Scientist: The target is a bacterial addiction module toxin of the HicA family: MSRLPRGLPAKKVVRALARAGFYVRRRRGGSHMILRRDQPYAQVVVPDHRSLDTGTLDNILEGAGLTIDQFLDLL

The starting binder is a nanobody, numbered sequentially along its chain: QVQLQESGGGLVQPGGSLRLSCAASGSISSLRNVGWYRQPPGKQREWVATIRRNGNTHYADSVKGRFAISRDNAKNTVYLQMNDLKPEDTAVYYCNAISKYSSSWGQGTQVTVSS

Here is the predicted structure of the unmutated complex.
């Protein structure tokens, strides 16, 4: 069963990732944010949208090396 | 839920080599990340290396150029080749696997670098 929140705004995702050690490294084309964590190394792309679909969120969590529960605990 | 078993630790002299193995109870091809961590005596567990599902690898600065992480999907095993070992590498080494739903740790294997 999927427990991924539907429709999260990018800013909530970025805030949760920041609590996991990510920081915005740069923006690409004004529509995407590049987030990096140094240890353990990871880099993810977060579309700067008001609503993110669960497929996009799942890809972000995979790149960040986070389980769903780890992410939910950071929201 | 993947169960993990580390092996290959031991006593080695400075400059020596060891290969650690992390055997998984199931397929590793779908795991998001498999990583190696270590806990030196009296210190907190620290990240060493990661291999991602797409095969990309990453290393802590302290081990770059000396350690290599790899995997064999057919054997459901991830390896850590450790070369040019130093006393500072002495630690219990742990394997960690991240899936969509769970994080699993092995029990650890001791590496001791001493003359």
């Amino acid at each position: 069963m999927s427990r991924l929140p539907r429709g999260l705004p990018a800013k909530k995702v970025v805030r949760a990732l920041a609590r996991a050690g990510f920081y915005v490294r740069r923006r690409r084309g004004g529509s995407h944010m590049i987030l990096r964590r140094d240890q353990p190394y990871a880099q993810v792309v977060v579309p700067d949208h008001r609503s993110l679909d669960t497929g996009t969120l799942d890809n972000i969590l995979e790149g960040a090396g986070l389980t769903i529960d780890q992410f939910l605990d950071l929201l | 839920q993947v169960q993990l078993q580390e092996s290959g630790g031991g006593l080695v002299q400075p400059g020596g080599s060891l290969r650690l193995s992390c055997a998984a109870s199931g397929s590793i091809s779908s795991l998001r990340n498999v990583g190696w961590y270590r806990q030196p005596p009296g210190k907190q567990r620290e990240w060493v290396a990661t291999i991602r599902r797409n095969g990309n690898t990453h290393y802590a600065d302290s081990v770059k150029g000396r350690f290599a992480i790899s995997r064999d999907n057919a054997k459901n095993t991830v390896y850590l080749q450790m070369n040019d070992l130093k006393p500072e590498d002495t630690a219990v080494y742990y394997c960690n696997a991240i899936s969509k739903y769970s994080s699993s740790w092995g029990q650890g294997t001791q590496v001791t670098v001493s003359s």

Colleague: Every structure and binding outcome here is a computed prediction, and none comes from an experiment.

Scientist: The first variant combines R32W in the binder's CDR1 with I98M and Y101S in CDR3. R32 forms a salt bridge with target D58, lies against E62 and hydrogen-bonds to the L66 backbone. I98 rests on target G65, and Y101 on I68. How does binding change?

Colleague: Predicted binding erodes sharply, and no reliable placement on the target emerges. A charge pair and an aromatic contact go together, so no single swap can be blamed. The starting design remains the incumbent.

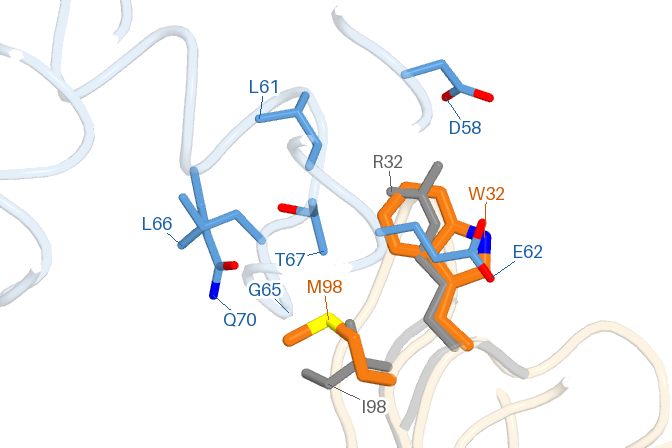
R32W and I98M near target D58, E62, G65 and L66, with old side chains gray, new ones orange and target residues blue. Throughout, dashed lines are the polar contacts of just the one model drawn; the text follows the consensus of the predictions, so the two can differ.

Scientist: What's the verdict on R32K, R53Y and K100R together? R32 and K100 both pair with target D58, and R53 in CDR2 pairs with E62. K100 also lies against target I68, with a hydrogen bond between their backbones.

Colleague: Unfavorable: much weaker predicted binding, with no settled arrangement. Two swaps keep their charge, but lysine offers fewer hydrogen bonds than arginine at 32, and tyrosine cannot form a salt bridge at 53. Either might matter.

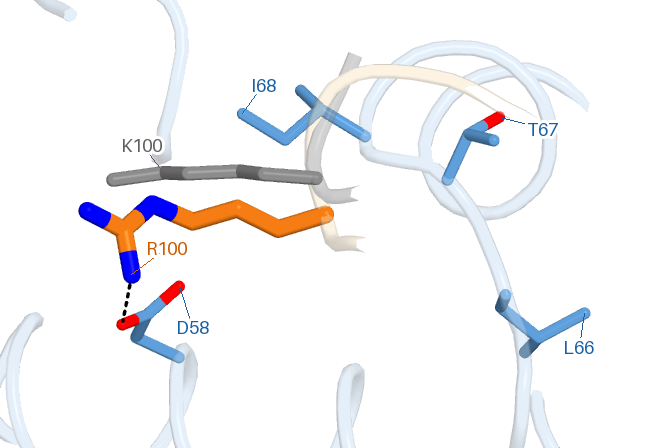
K100R beside target D58, L66, T67 and I68.

Scientist: Should I prioritize R53D alone, replacing the arginine that pairs with target E62?

Colleague: No, predicted binding falls steeply and the docking becomes uncertain. Aspartate would face the glutamate with another negative charge, probably turning attraction into repulsion.

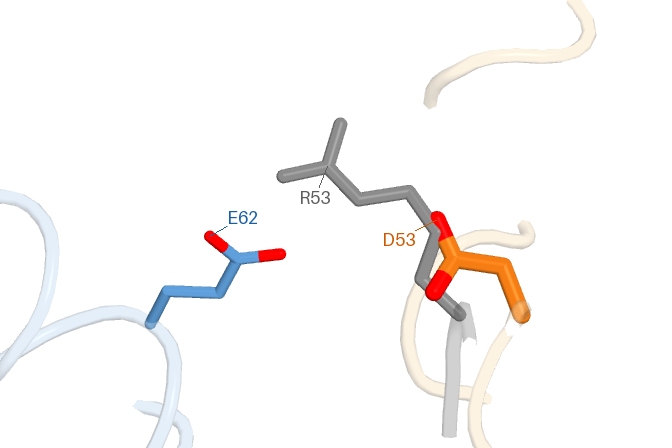
R53D overlaid on the incumbent's pose, with target E62.

Scientist: R32T replaces the arginine spanning target D58, E62 and L66. Does it bind less or more avidly than the incumbent?

Colleague: Far less avidly, by prediction, and with no dependable geometry. Threonine is short and neutral, so it presumably can neither reach those partners nor complement the acids.

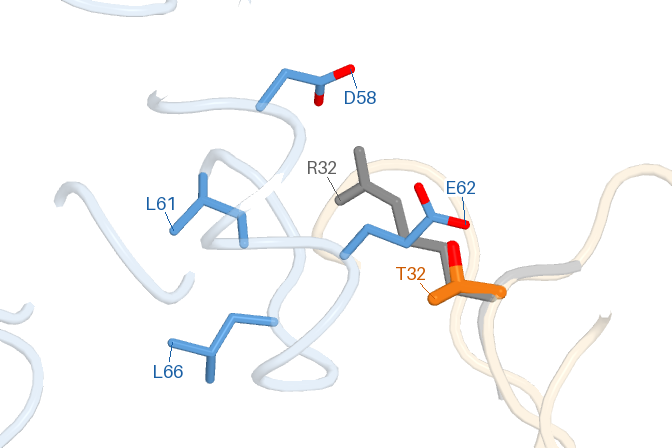
R32T overlaid on the incumbent's pose, with target D58, L61, E62 and L66.

Scientist: Suppose CDR3 carries I98H, K100V and S103L. I98 meets target G65, K100 holds D58 and I68, and S103 only grazes T67 and Q70. Is that a poorer binder?

Colleague: Yes, a much poorer one in the prediction, which leaves its position unresolved. Valine gives up the charge facing D58, a plausible cost, though the other swaps may contribute.

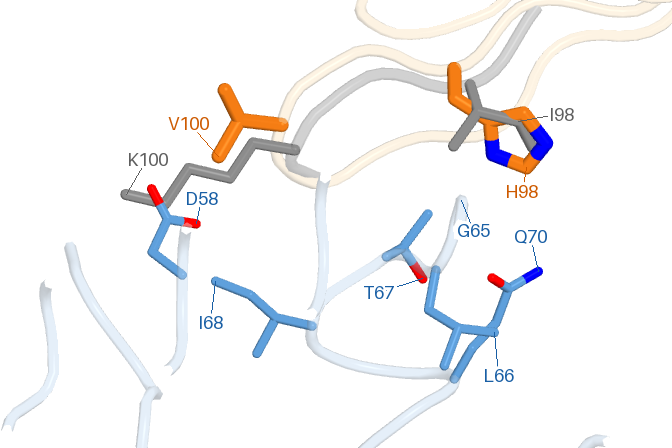
K100V and I98H overlaid on the incumbent's pose, with target D58, G65 and I68.

Scientist: Does S103N alone, at that light contact with target T67 and Q70, favor binding or disfavor it?

Colleague: The prediction favors it, and this variant becomes the incumbent. Asparagine still only brushes those residues. The gains appear in CDR2, where binder R52 now hydrogen-bonds to the backbones of target Y41 and G63 and leans on A42. The contacts at 103 don't explain that shift.

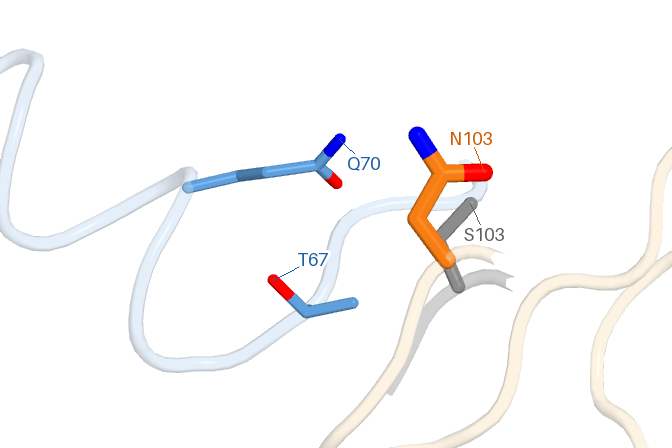
S103N beside target T67 and Q70.

Scientist: With N103 in place, what do R32W, S99G and Y101L do? R32 holds target D58, E62 and L66, S99 skims L66 and T67, and Y101 now touches M1 as well as I68.

Colleague: They erode predicted binding severely, leaving no credible complex. Losing the arginine is a likely cause, given R32T, although glycine could also loosen CDR3.

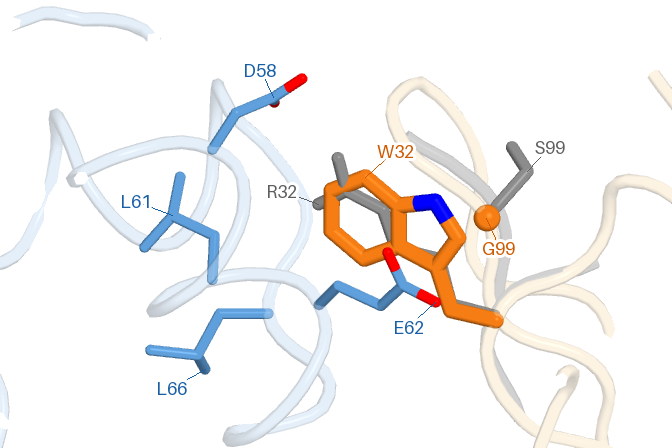
R32W and S99G near target D58, L61, E62 and L66.

Scientist: And the verdict on T50L, R52I and N103L? T50 in CDR2 just reaches target P40, R52 engages Y41, A42 and G63, and N103 brushes T67 and Q70.

Colleague: Unfavorable: modelled binding is far weaker and the placement unreliable. All three trade polar side chains for greasy ones. Isoleucine cannot make side-chain hydrogen bonds to the target backbone, but its share of the loss is unknown.

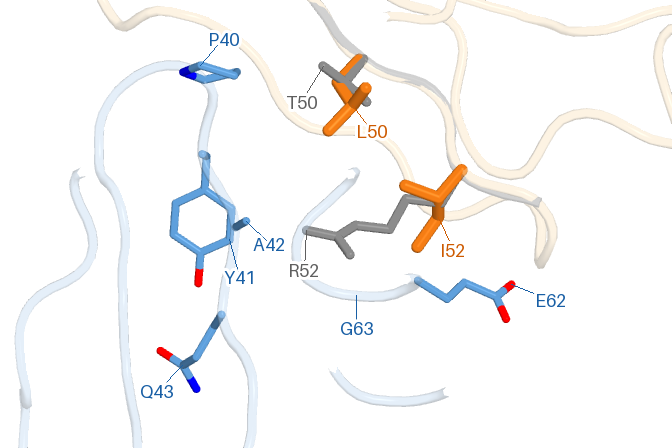
R52I and T50L overlaid on the incumbent's pose, with target P40, Y41, A42 and G63.

Scientist: Is K100R worth prioritizing by itself? The lysine pairs with target D58 and meets I68 through both packing and a backbone hydrogen bond.

Colleague: Not particularly. Predicted binding is about the same, so the incumbent keeps its lysine. Arginine preserves all those interactions, suggesting that either long, positive side chain serves. Elsewhere, binder R52 loses contact with target A42 and binder Y101 with target M1, at little apparent cost.

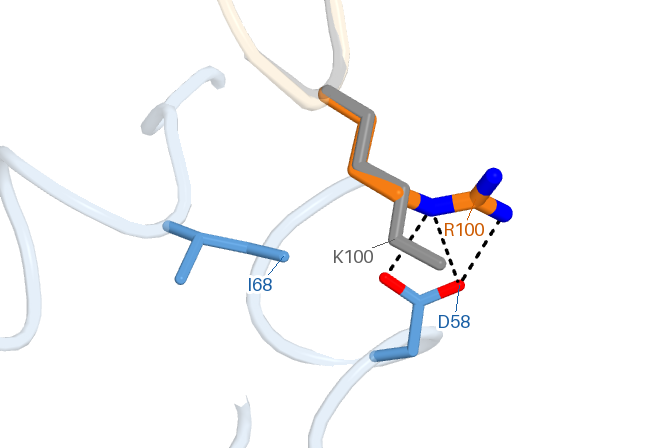
K100R beside target D58 and I68.

Scientist: Take R32H, R53W and I98V, replacing the arginines at target D58 and E62 and the isoleucine on G65. Less avid or more?

Colleague: Much less avid, as computed, and the binder sits elsewhere. H32 meets target A18 and R19, W53 meets R19 and L74, and V98 meets G21 and Y23. Without the two arginines, the acidic patch probably no longer holds the binder in place, and the new contacts don't compensate.

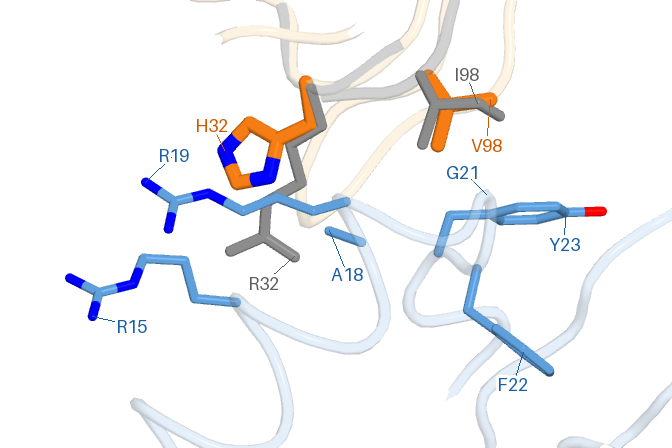
R32H and I98V with the earlier binder overlaid on the variant's pose, near target A18, R19, G21 and Y23.

Scientist: Suppose only I98S is present, changing the residue that covers target G65. Does the binder get poorer?

Colleague: Yes, far poorer by prediction, with no trustworthy docking. Glycine has no side chain, so the binder must supply the bulk for this contact. Small, polar serine probably leaves a gap.

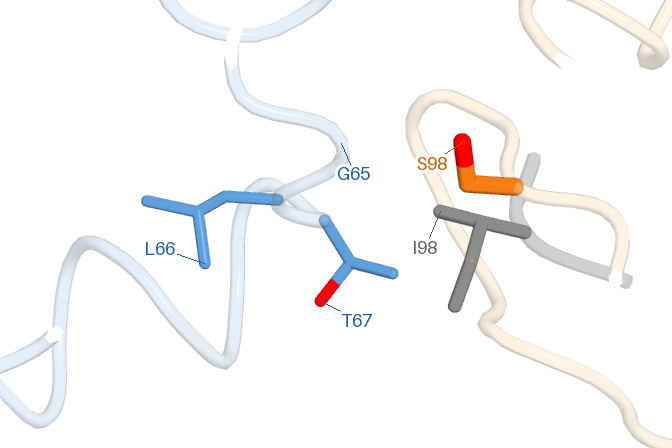
I98S beside target G65, L66 and T67.

Scientist: N33 in CDR1 makes only slight contact with target G65. Does N33L favor binding?

Colleague: It strongly disfavors predicted binding here, and the complex is poorly defined. So faint a contact doesn't explain the loss. Asparagine may help shape the loop next to binder R32.

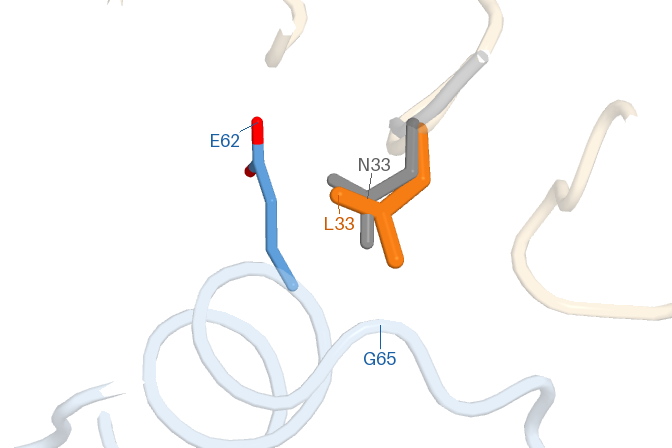
N33L overlaid on the incumbent's pose, with target E62 and G65.

Scientist: S102 in CDR3 sits at the fringe of target T67. How does S102L change binding?

Colleague: It greatly erodes modelled binding, and no clear fit emerges. Leucine might crowd the interface or disturb the loop, but the contacts give no firm explanation.

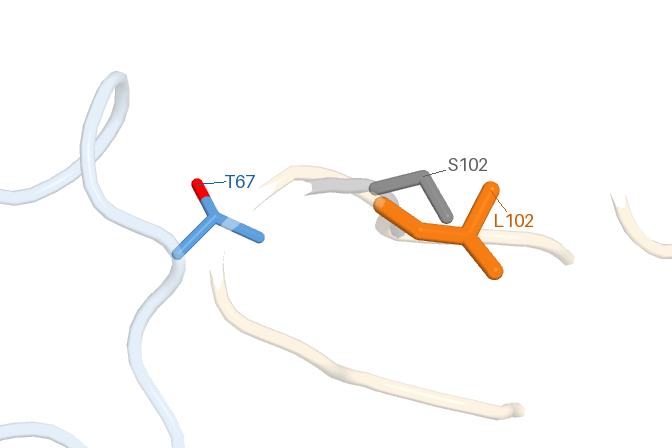
S102L overlaid on the incumbent's pose, with target T67.

Scientist: What's the verdict on N33L, R52Y and K100R together? N33 grazes target G65, R52 bonds to the Y41 and G63 backbones and touches A42, and K100 holds D58 and I68.

Colleague: Favorable: much stronger predicted binding, making this the incumbent. Y52 lies against target G63 and hydrogen-bonds to its backbone, L33 still only grazes G65, and R100 keeps the lysine's contacts. Binder R32 also gains a salt bridge with target E62 and a contact with L61.

Alone, N33L is predicted to be harmful and K100R neutral, which points toward the tyrosine or an interplay among the swaps. No variant tests R52Y by itself, so the credit belongs to the set.

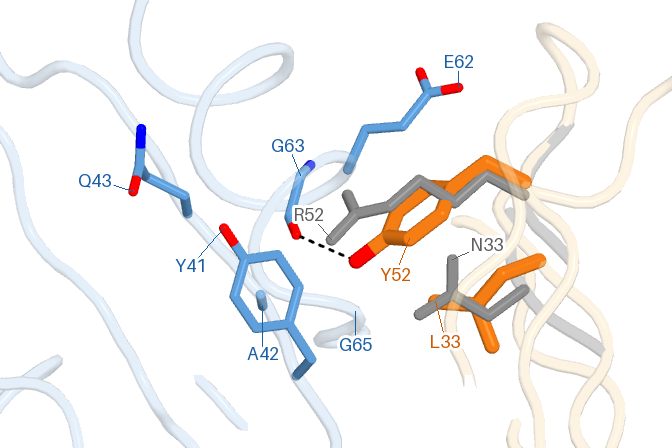
R52Y and N33L near target Y41, A42, G63 and G65.

Scientist: On that background, should I prioritize R32Y? The arginine now pairs with both target D58 and E62, touches L61 and bonds to the L66 backbone.

Colleague: No, predicted binding drops a long way, with no secure orientation. Tyrosine has bulk and a hydrogen-bond donor, but it lacks the charge that these two acids seem to need.

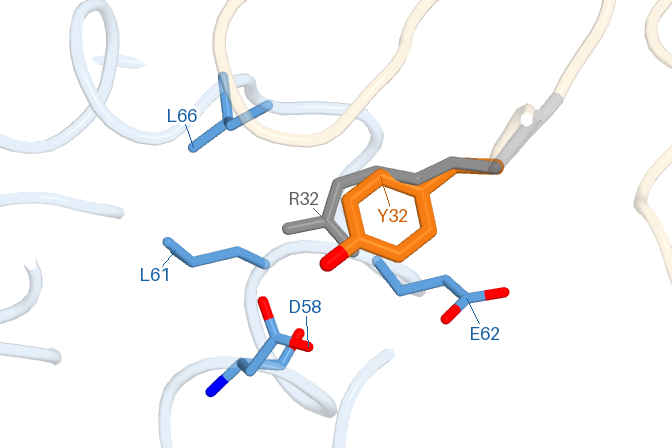
R32Y overlaid on the incumbent's pose, with target D58, L61, E62 and L66.

Scientist: How avid is a variant with R32N, Y52I and R100Y? Both arginines pair with target D58, R32 also with E62, and Y52 engages G63.

Colleague: It is expected to bind far less avidly, and its position is undetermined. Both charges facing D58 disappear along with the tyrosine's hydroxyl, and their effects can't be separated.

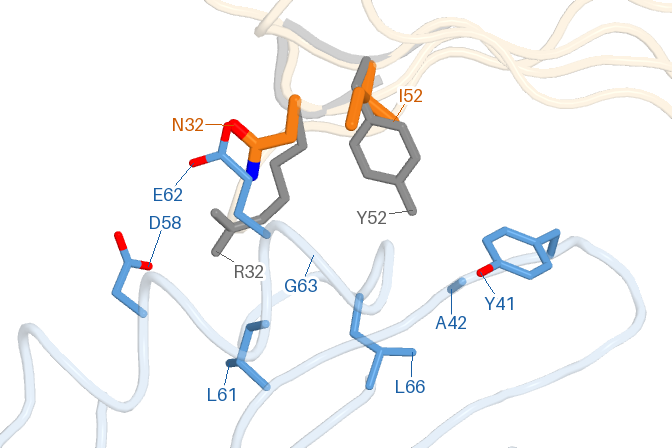
R32N and Y52I overlaid on the incumbent's pose, with target D58, E62, G63 and L66.

Scientist: Suppose R53Y is the only swap. R53 now shares target E62 with binder R32. Would binding be poorer?

Colleague: Yes, much poorer in the prediction, with no convincing complex. Neutral tyrosine fares badly just as negative aspartate does, suggesting that this position needs its positive charge even with R32 on the same glutamate.

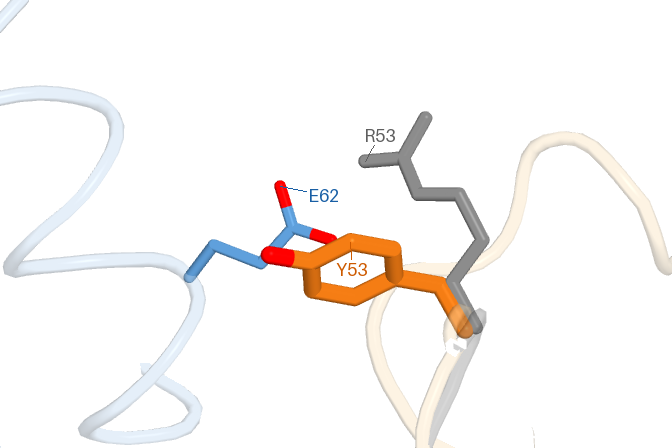
R53Y overlaid on the incumbent's pose, with target E62.

Scientist: Y52 rests on target G63 and bonds to its backbone. Does Y52F favor binding or disfavor it?

Colleague: It heavily disfavors computed binding, and the docking loses definition. Only the hydroxyl is removed, so its hydrogen bond is probably important. That fits the earlier arginine, which also bonds to G63.

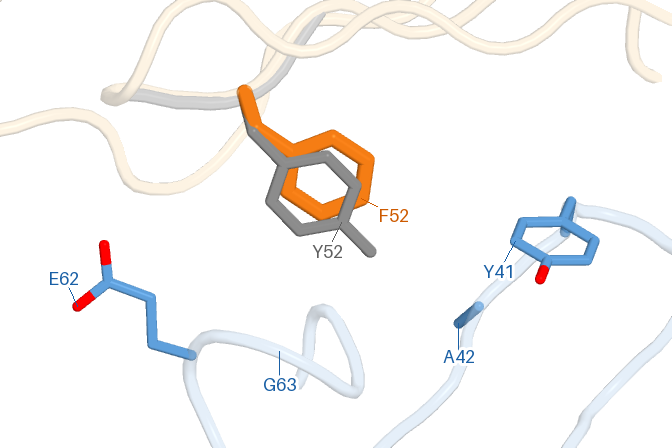
Y52F overlaid on the incumbent's pose, with target Y41, A42, E62 and G63.

Scientist: What does R32H do alone, replacing the arginine that engages target D58, L61, E62 and L66?

Colleague: Predicted binding erodes drastically, without a reliable placement. Histidine is shorter and mostly uncharged at neutral pH, so it is unlikely to bridge both acids.

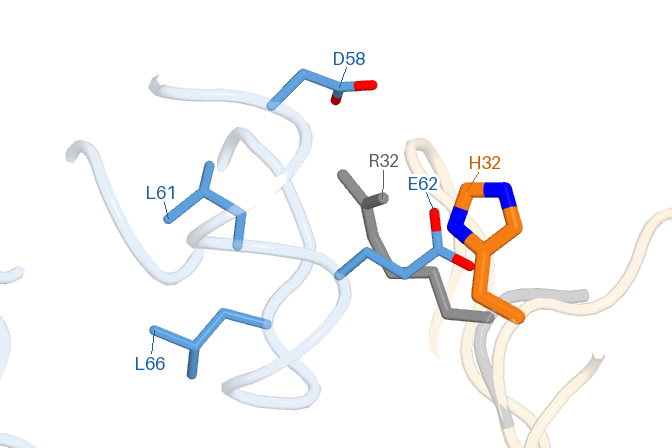
R32H overlaid on the incumbent's pose, with target D58, L61, E62 and L66.

Scientist: Which design is best overall?

Colleague: The one carrying N33L, R52Y, K100R and S103N. It is predicted to bind far better than the start, with a confidently modelled interface: QVQLQESGGGLVQPGGSLRLSCAASGSISSLRLVGWYRQPPGKQREWVATIYRNGNTHYADSVKGRFAISRDNAKNTVYLQMNDLKPEDTAVYYCNAISRYSNSWGQGTQVTVSS

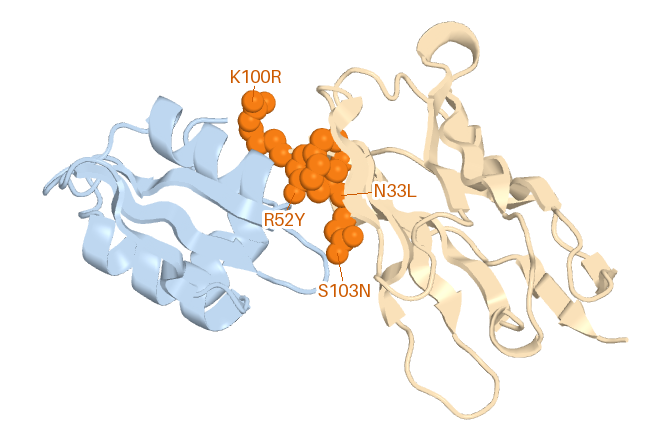
The final complex, with the target pale blue, the binder pale orange and side chains that differ from the start as orange spheres.

Scientist: So what does this target want from a binder?

Colleague: The predictions favor long, positive side chains facing its helical acids, D58 and E62. That means arginine at binder positions 32 and 53, and lysine or arginine at 100, whose backbone also bonds to target I68.

Around those charges, they favor a hydrogen-bond donor at binder 52 for the backbone of target G63, with tyrosine in the best design, and hydrophobic bulk such as isoleucine at 98 over target G65. Asparagine is preferred to serine at 103. Binder Y101 covers target I68, framework W47 lies on target Q39, P40 and Y41, and binder H58 also meets Y41, though none of these three is tested alone.

The predictions argue against neutralizing or reversing the charges, removing the hydroxyl at 52, or putting serine at 98. Light contacts aren't free to change either: leucine is disfavored at 102, and at 33 it is favored only in company with Y52 and R100.